Q: The target is a transcriptional regulator from Microbacteriaceae, or possibly one domain of it: MVNERCAMMGSMSPRMNWASDAPRSPDVEHAVKVFGNRTSLGIIRYLAGVDRANYGTMCKALSASDAAISTHLRGLEAAAVVVADLPAGERVGRSVNYSLDPARVRVLSDVLRDYALGSLRSDNA

The starting design is a 91-residue minibinder: NNNSSEASKEQRKKILYQIDELIDEIIDILLEIDEEENPEITKQLEKLLNATYKLLRIVRDNHDEKLLDIYQMMVDAFKAILEKLKEKLAQ

The predicted pose of the binder on its target:
């Protein structure tokens, strides 16, 4: 039995009519994760003061656990805020160096401001 | 004999590969888990991740071939802990 009857009711009570999918753009999500987290900001601030750093150096400099650095570093890379010098899949047993892309930080801060003020229209404009 | 040394180097490489895969898997789960709904499991995953990084540093920094079987046993134990945590999340 497919779930038509459990889902039933065609038109439930109306939900708020949200704008298009533009408010959920990937850059809005990246901005929220990056700027809403102290560890992510700490990594950004540290990398802004050096050319590059490996993982262990960041753990020591920030006095942060492996779990904190590794999870937020993964998110920063996914947001293109930091760049690794080795592609995924080539990192086993090797020291990976990370550097900051400050232009990306500026883009995301603009995106966050525009989203918060309700002026965000499209990340592609 | 280089062949004997190469067998130990290959075993060590496989251990490092398993550790890296374990780290990636734990991080993937942590990035998807709802911490507010699963605060205790999140904390346990973070502790396992921290311990796995400590194991990585031990294996990377210590090249004693006599320890390779012990390192494999530790990797296997950490994988078993992860599987138990994944079972708890599925409940």
């Amino acid at each position: 039995m497919v779930n038509e009857r459990c889902a039933m009711m065609g038109s439930m009570s109306p939900r708020m009519n949200w704008a298009s999918d533009a408010p959920r753009s990937p850059d809005v999500e990246h901005a929220v994760k990056v700027f809403g987290n102290r560890t992510s900001l700490g990594i950004i601030r540290y990398l802004a003061g050096v050319d590059r750093a490996n993982y262990g150096t960041m753990c020591k400099a920030l006095s942060a656990s492996d779990a904190a650095i590794s999870t937020h570093l993964r998110g920063l890379e996914a947001a293109a805020v930091v760049v690794a010098d080795l592609p995924a899949g080539e990192r086993v047993g090797r020291s990976v160096n990370y550097s900051l892309d400050p232009a990306r930080v500026r883009v995301l801060s603009d995106v966050l401001r525009d989203y918060a003020l309700g002026s965000l229209r499209s990340d592609n404009a | 004999n280089n062949n004997s040394s190469e067998a130990s180097k290959e075993q060590r490489k496989k251990i490092l590969y398993q550790i890296d895969e374990l780290i990636d898997e734990i991080i993937d789960i942590l990035l998807e888990i709802d911490e507010e709904e699963n605060p205790e499991i999140t904390k346990q995953l973070e502790k396992l991740l921290n311990a796995t990084y400590k194991l990585l540093r031990i294996v990377r920094d210590n090249h004693d071939e006599k320890l390779l079987d012990i390192y494999q046993m530790m990797v296997d134990a950490f994988k078993a802990i992860l599987e138990k945590l994944k079972e708890k999340l599925a409940q």

Where do they meet?

A: Binder helices 1 and 2 lie against the target's helical residues Y55, D66, A67, S70, T71 and R74, and a loop around V92. All structures and outcomes here are computed, and only experiments could confirm them.

Q: Binder E46 touches target A67, Y53 rests on target Y55, D66 and S70, and R57 salt-bridges target D66. What do E46Q, Y53Q and R57Q do?

A: The mutant scores far below the start, with no reliable placement. Losing both a ring and a charge pair probably undermines helix 2's hold.

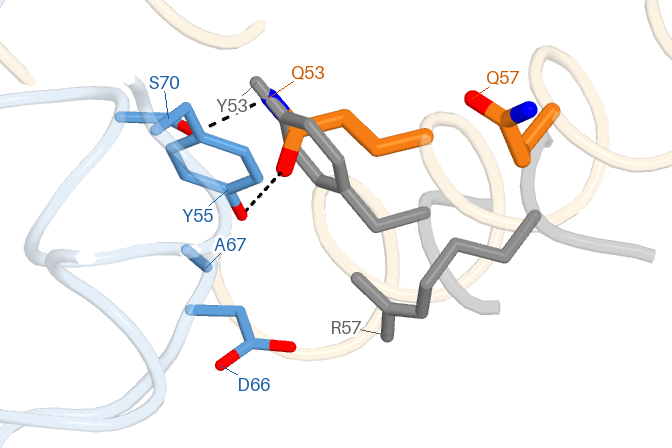
Y53Q and R57Q near target Y55, D66 and S70, with old side chains gray, new ones orange and target residues blue. Each close-up shows one of several predicted models, with close polar atoms joined by dashes; only those that persist from model to model count as bonds in the text.

Q: What about D28A, L31A and Y53A? Besides that ring, they replace D28's salt bridge and L31's packing with target R74.

A: The calculation strongly disfavors them and finds no dependable pose. Alanine is presumably too short to supply these contacts.

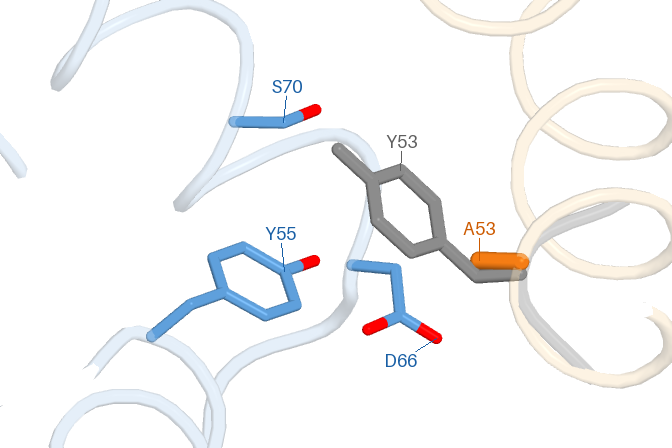
Y53A overlaid on the earlier pose, near target Y55, D66 and S70.

Q: Binder L49 touches target A67, and N50 hydrogen-bonds to the target backbone at D66 and A67. How do L49M and N50H fare with Y53W?

A: They come out far behind in the prediction, with the docking uncertain. Bulkier residues may crowd this close approach to the backbone.

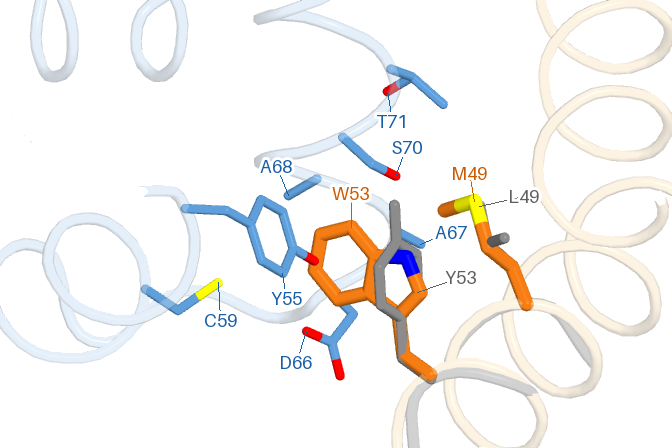
Y53W and L49M overlaid on the earlier pose, near target Y55, D66 and A67.

Q: Binder I27 lies across target S70, T71 and R74. What if I27G joins D28Q and E46Y, which face target R74 and A67 respectively?

A: The mutant greatly underperforms in silico. The binder shifts, Y46 meets target A67 and T71, and G27 and Q28 only graze target R74. New contacts apparently cannot replace helix 1's packing and salt bridge.

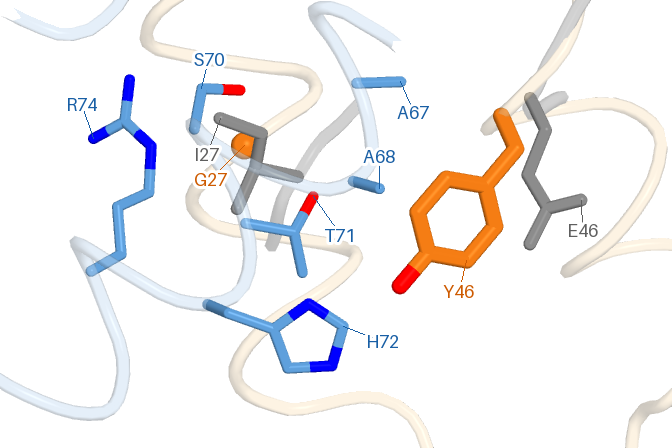
I27G and E46Y near target A67, T71 and R74.

Q: And D20L, L30E and E46F, where the old residues touch target V92, T71 and A67, respectively?

A: They are predicted to be highly deleterious, leaving no convincing pose. One possible cost is putting a charge in binder L30's nonpolar place.

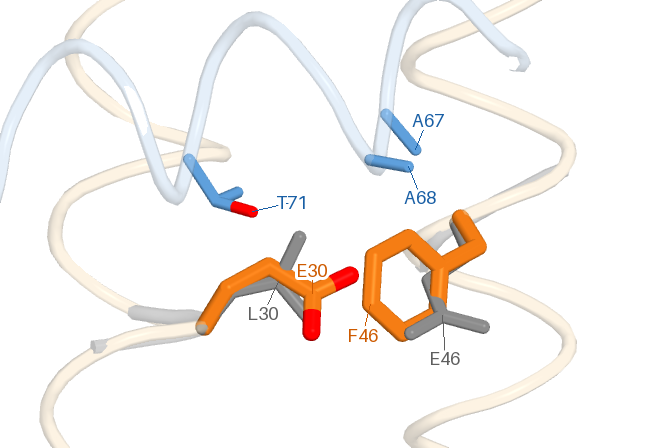
E46F and L30E overlaid on the earlier pose, near target A67 and T71.

Q: L30I, L49Q and N50R alter the packing against target T71 and A67, plus the backbone hydrogen bonds. What follows?

A: This mutant scores far below the start and cannot be placed reliably. Arginine may be too long to reproduce asparagine's bonds, though its effect isn't isolated.

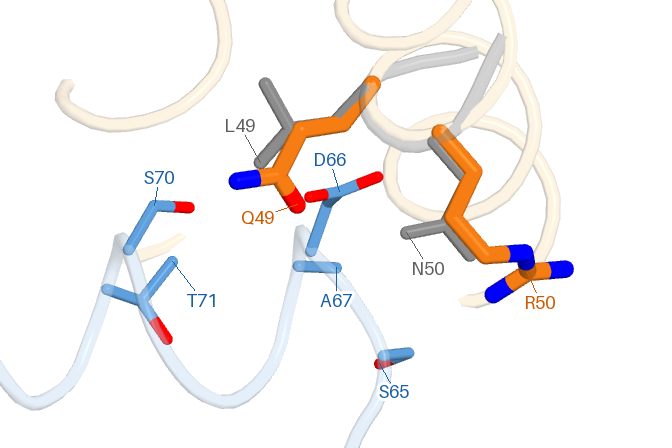
L49Q and N50R overlaid on the earlier pose, near target D66 and A67.

Q: What of D20Q beside target V92, Y53F beside target Y55, and L89A, away from the interface in helix 3?

A: The calculation disfavors them. F53 keeps the ring's contacts, but Q20 leaves target V92, and binder I27 loses target T71. A89 makes no contact, so any cost there may involve the fold.

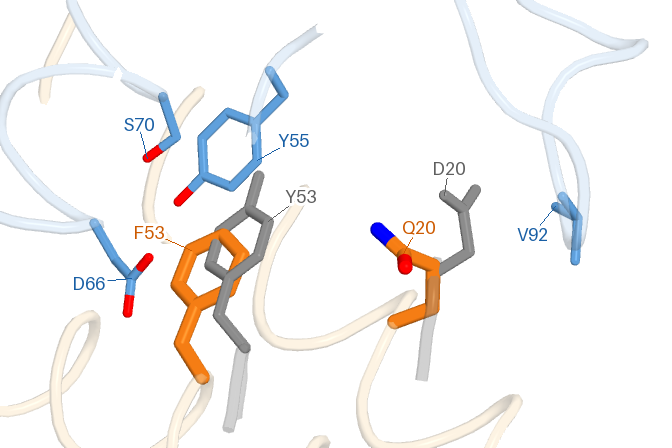
Y53F and D20Q near target Y55, D66, S70 and V92.

Q: Binder I27 and L31 both lean on target R74, and Y53 on target Y55. How about I27V, L31F and Y53Q?

A: They underperform heavily in silico, and no clear pose emerges. Reshaping helix 1's nonpolar face while removing helix 2's ring probably spoils the fit.

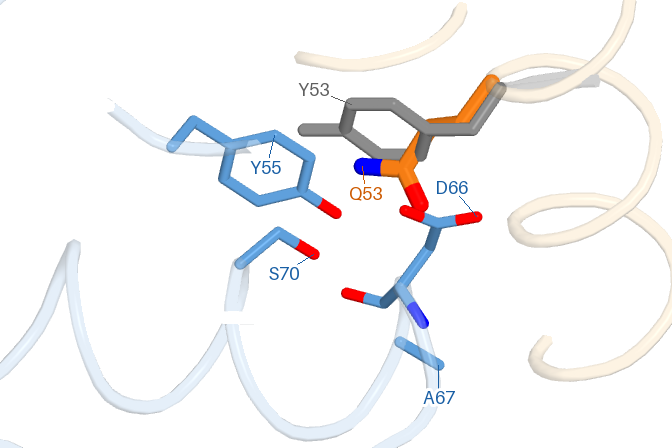
Y53Q overlaid on the earlier pose, near target Y55, D66 and S70.

Q: D20F, L31M and R57F change residues contacting target V92, R74 and D66. What is predicted?

A: A strongly deleterious effect, with no trustworthy placement. Phenylalanine cannot replace arginine's salt bridge, which may be part of the reason.

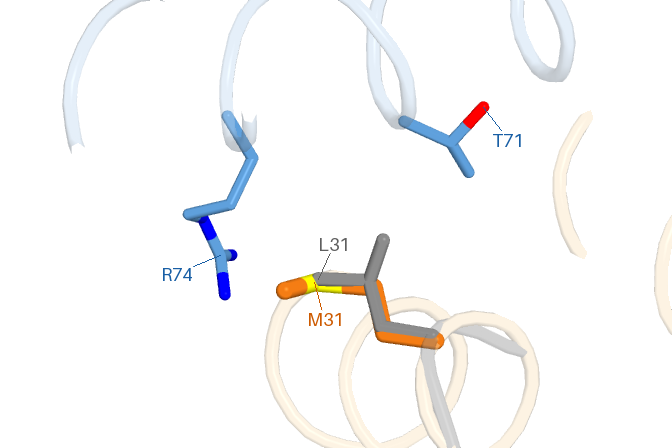
L31M overlaid on the earlier pose, near target T71 and R74.

Q: Binder K13 and I58 have no lasting target contact. What happens with K13Y and I58K, plus Y53F at the ring beside target Y55?

A: This mutant comes out ahead in the prediction and becomes the running best, carrying all three mutations forward. Y13 reaches target V92, F53 keeps the ring's partners, and K58 stays off the target. Covering the nonpolar valine is a plausible gain, but no mutation can take sole credit.

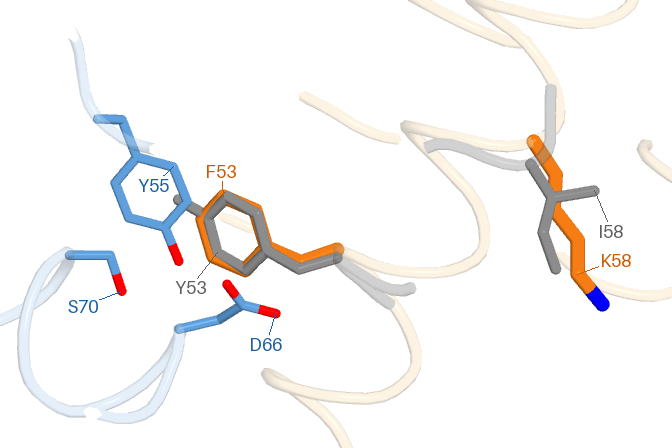
Y53F and I58K, shown with target Y55, D66 and S70.

Q: Binder I27, L30 and L31 together cover target S70, T71 and R74. What do I27E, L30S and L31S do?

A: They score far below the running best, without a settled pose. Although those target residues are polar, their carbon portions seem to need nonpolar partners.

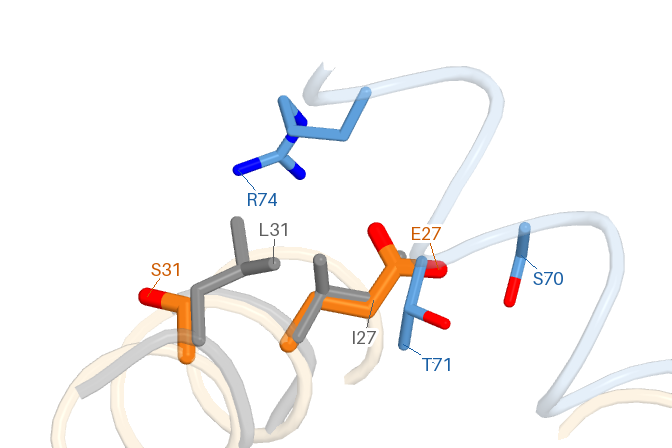
I27E and L31S overlaid on the earlier pose, near target S70, T71 and R74.

Q: Binder D24 and D28 salt-bridge target R74, while R60 brushes target G93. What about D24N, D28Y and R60Y?

A: The calculation heavily disfavors the set and leaves its placement unresolved. Removing both negative charges around target R74 is the likeliest cause.

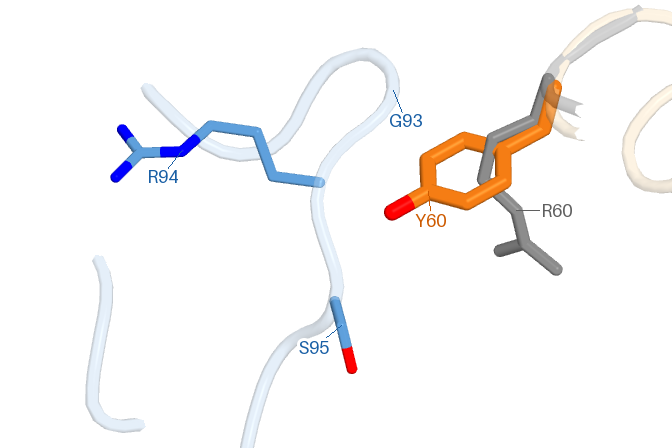
R60Y overlaid on the earlier pose, near target G93, R94 and S95.

Q: And D20Q, against target V92, with T52I and M74Q at positions lacking stable target contact?

A: The mutant outperforms the running best in silico and replaces it, so all three mutations stay. Here Q20 remains on target V92, unlike in the earlier D20Q mutant. I52 and Q74 stay off the target, and binder L30 loses target T71. These contacts don't explain the gain.

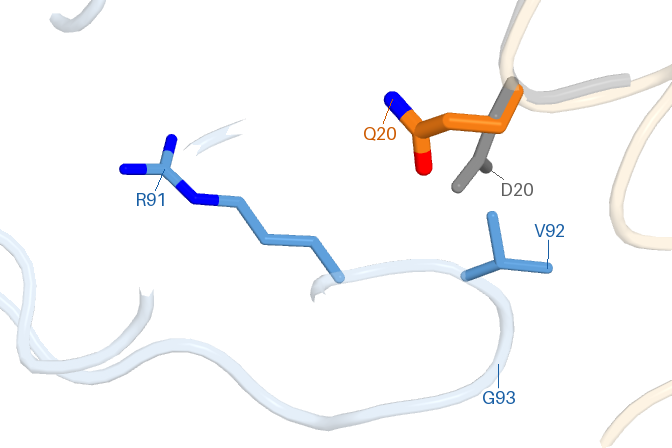
D20Q near target R91, V92 and G93.

Q: Binder Y17 and Q20 touch target V92, and F53 spans target Y55, D66 and S70. How do Y17N, Q20N and F53L fare?

A: They fall far behind in the prediction. Both asparagines merely skim target V92, and L53 retains only target D66. Binder L31 gains target G75, but E46 loses target A67 and N50 its bond to target D66. The smaller side chains probably leave the interface underfilled.

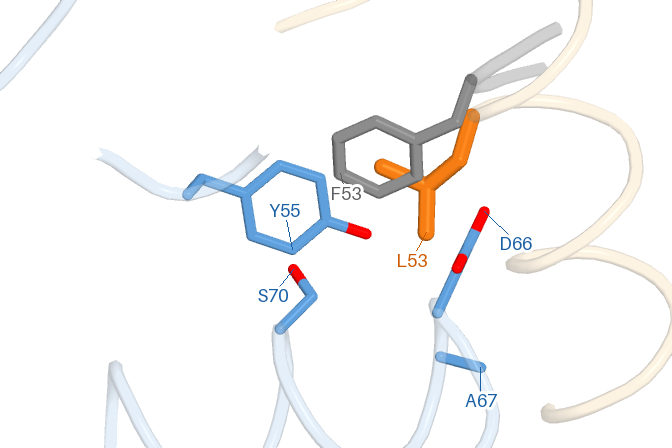
F53L near target Y55, D66 and S70.

Q: What about K14E, A80V and K84E, where none of the old residues holds the target?

A: They are predicted to be neutral, and the running best stays. The new residues also lack contacts, which may explain the tolerance.

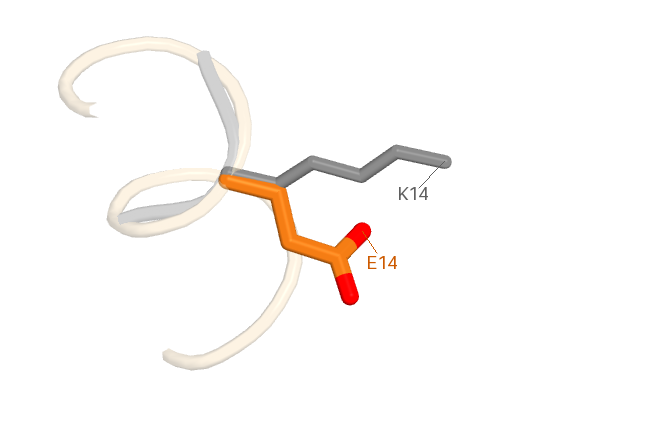
K14E, with no target residue close enough to draw.

Q: Binder E46 touches target A67, N50 bonds to the nearby backbone, and R57 now hydrogen-bonds to target Y55 besides pairing with D66. What of E46R, N50D and R57K?

A: The mutant scores below the running best. R46 hardly reaches target A67, and K57 keeps the salt bridge without the hydrogen bond. D50 preserves the backbone bonds but sits near target D66, where like charges probably repel.

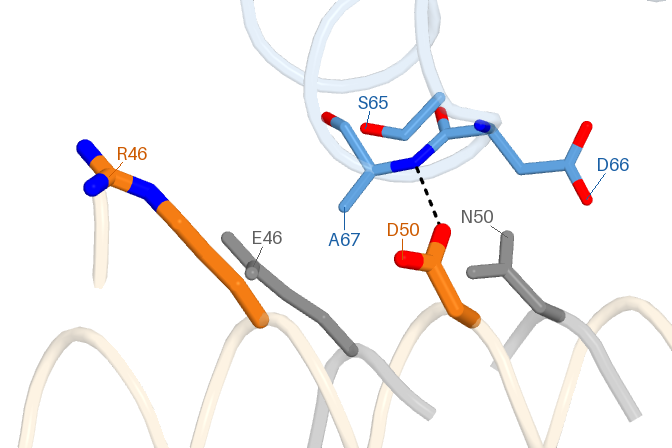
N50D and E46R near target S65, D66 and A67.

Q: D28A, E46D and L49V shorten one partner of target R74 and two of target A67. What results?

A: They are strongly disfavored by the calculation, with no credible docking. A lost salt bridge and reduced reach could both contribute.

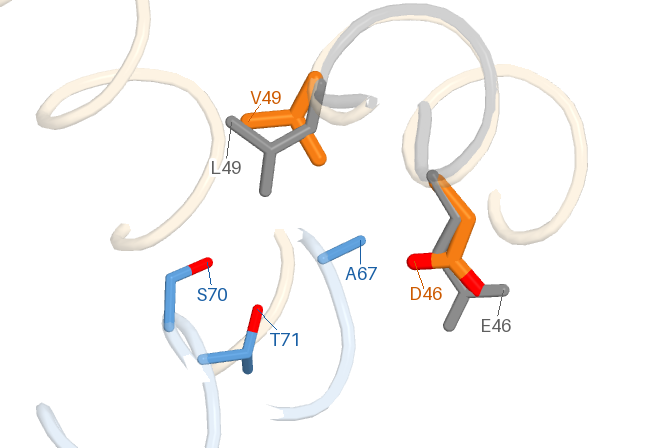
L49V and E46D overlaid on the earlier pose, near target A67, S70 and T71.

Q: Binder R60 now hydrogen-bonds to the backbone of target R94. What if R60L accompanies E46K and F53Y, beside target A67 and Y55?

A: The mutant underperforms by a wide margin in silico, and its pose moves. Y53 keeps the ring's contacts, but K46 only grazes target A67 and L60 leaves the loop. Those losses may matter more than the added hydroxyl.

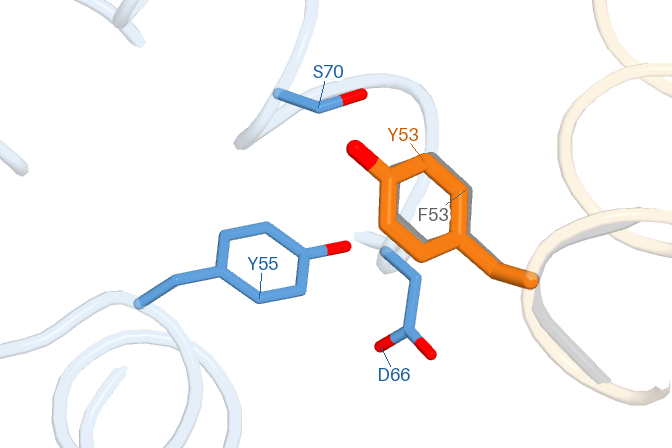
F53Y near target Y55, D66 and S70, with the old binder overlaid on the new pose.

Q: Binder N50 and R60 bond to the target backbone, and R57 to target Y55 and D66. How about N50S, R57L and R60K?

A: The prediction puts them far behind, with no assured placement. Leucine cannot make arginine's polar contacts, and serine and lysine may miss the required geometry.

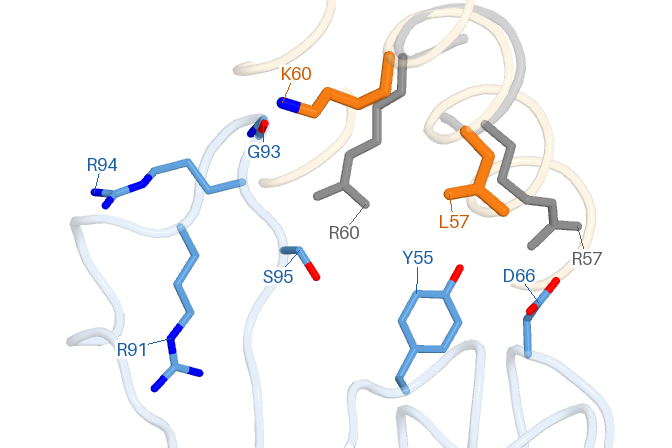
R60K and R57L overlaid on the earlier pose, near target Y55, D66 and R94.

Q: Which design is best overall?

A: The one carrying K13Y, D20Q, T52I, Y53F, I58K and M74Q, which scores above the start and has a confidently predicted interface: NNNSSEASKEQRYKILYQIQELIDEIIDILLEIDEEENPEITKQLEKLLNAIFKLLRKVRDNHDEKLLDIYQMQVDAFKAILEKLKEKLAQ

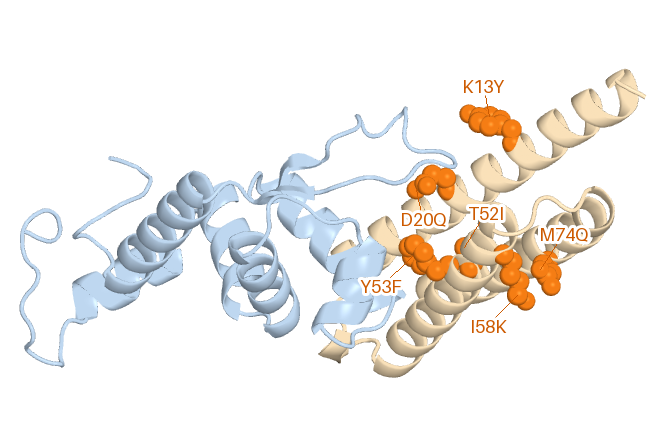
The final complex, with the target pale blue, the binder pale orange and side chains changed from the start as orange spheres.

Q: What does this target want from a binder?

A: On helix 1, the predictions favor acidic D24 and D28 around target R74, with aliphatic I27 and L31 against target T71 and R74. Binder Y13, Y17 and Q20 supply side chains large enough to cover target V92.

On helix 2, they favor E46 and L49 against target A67, a neutral N50 bonding to the backbone, and a phenylalanine or tyrosine ring at 53. Arginines at 57 and 60 reach target Y55 and D66, and the backbone of target R94, respectively.

Because mutations come in groups, these individual preferences are inferences. The predictions argue against removing the salt bridges, shrinking the aromatic residues, making helix 1's nonpolar patch polar, or placing a negative charge beside target D66.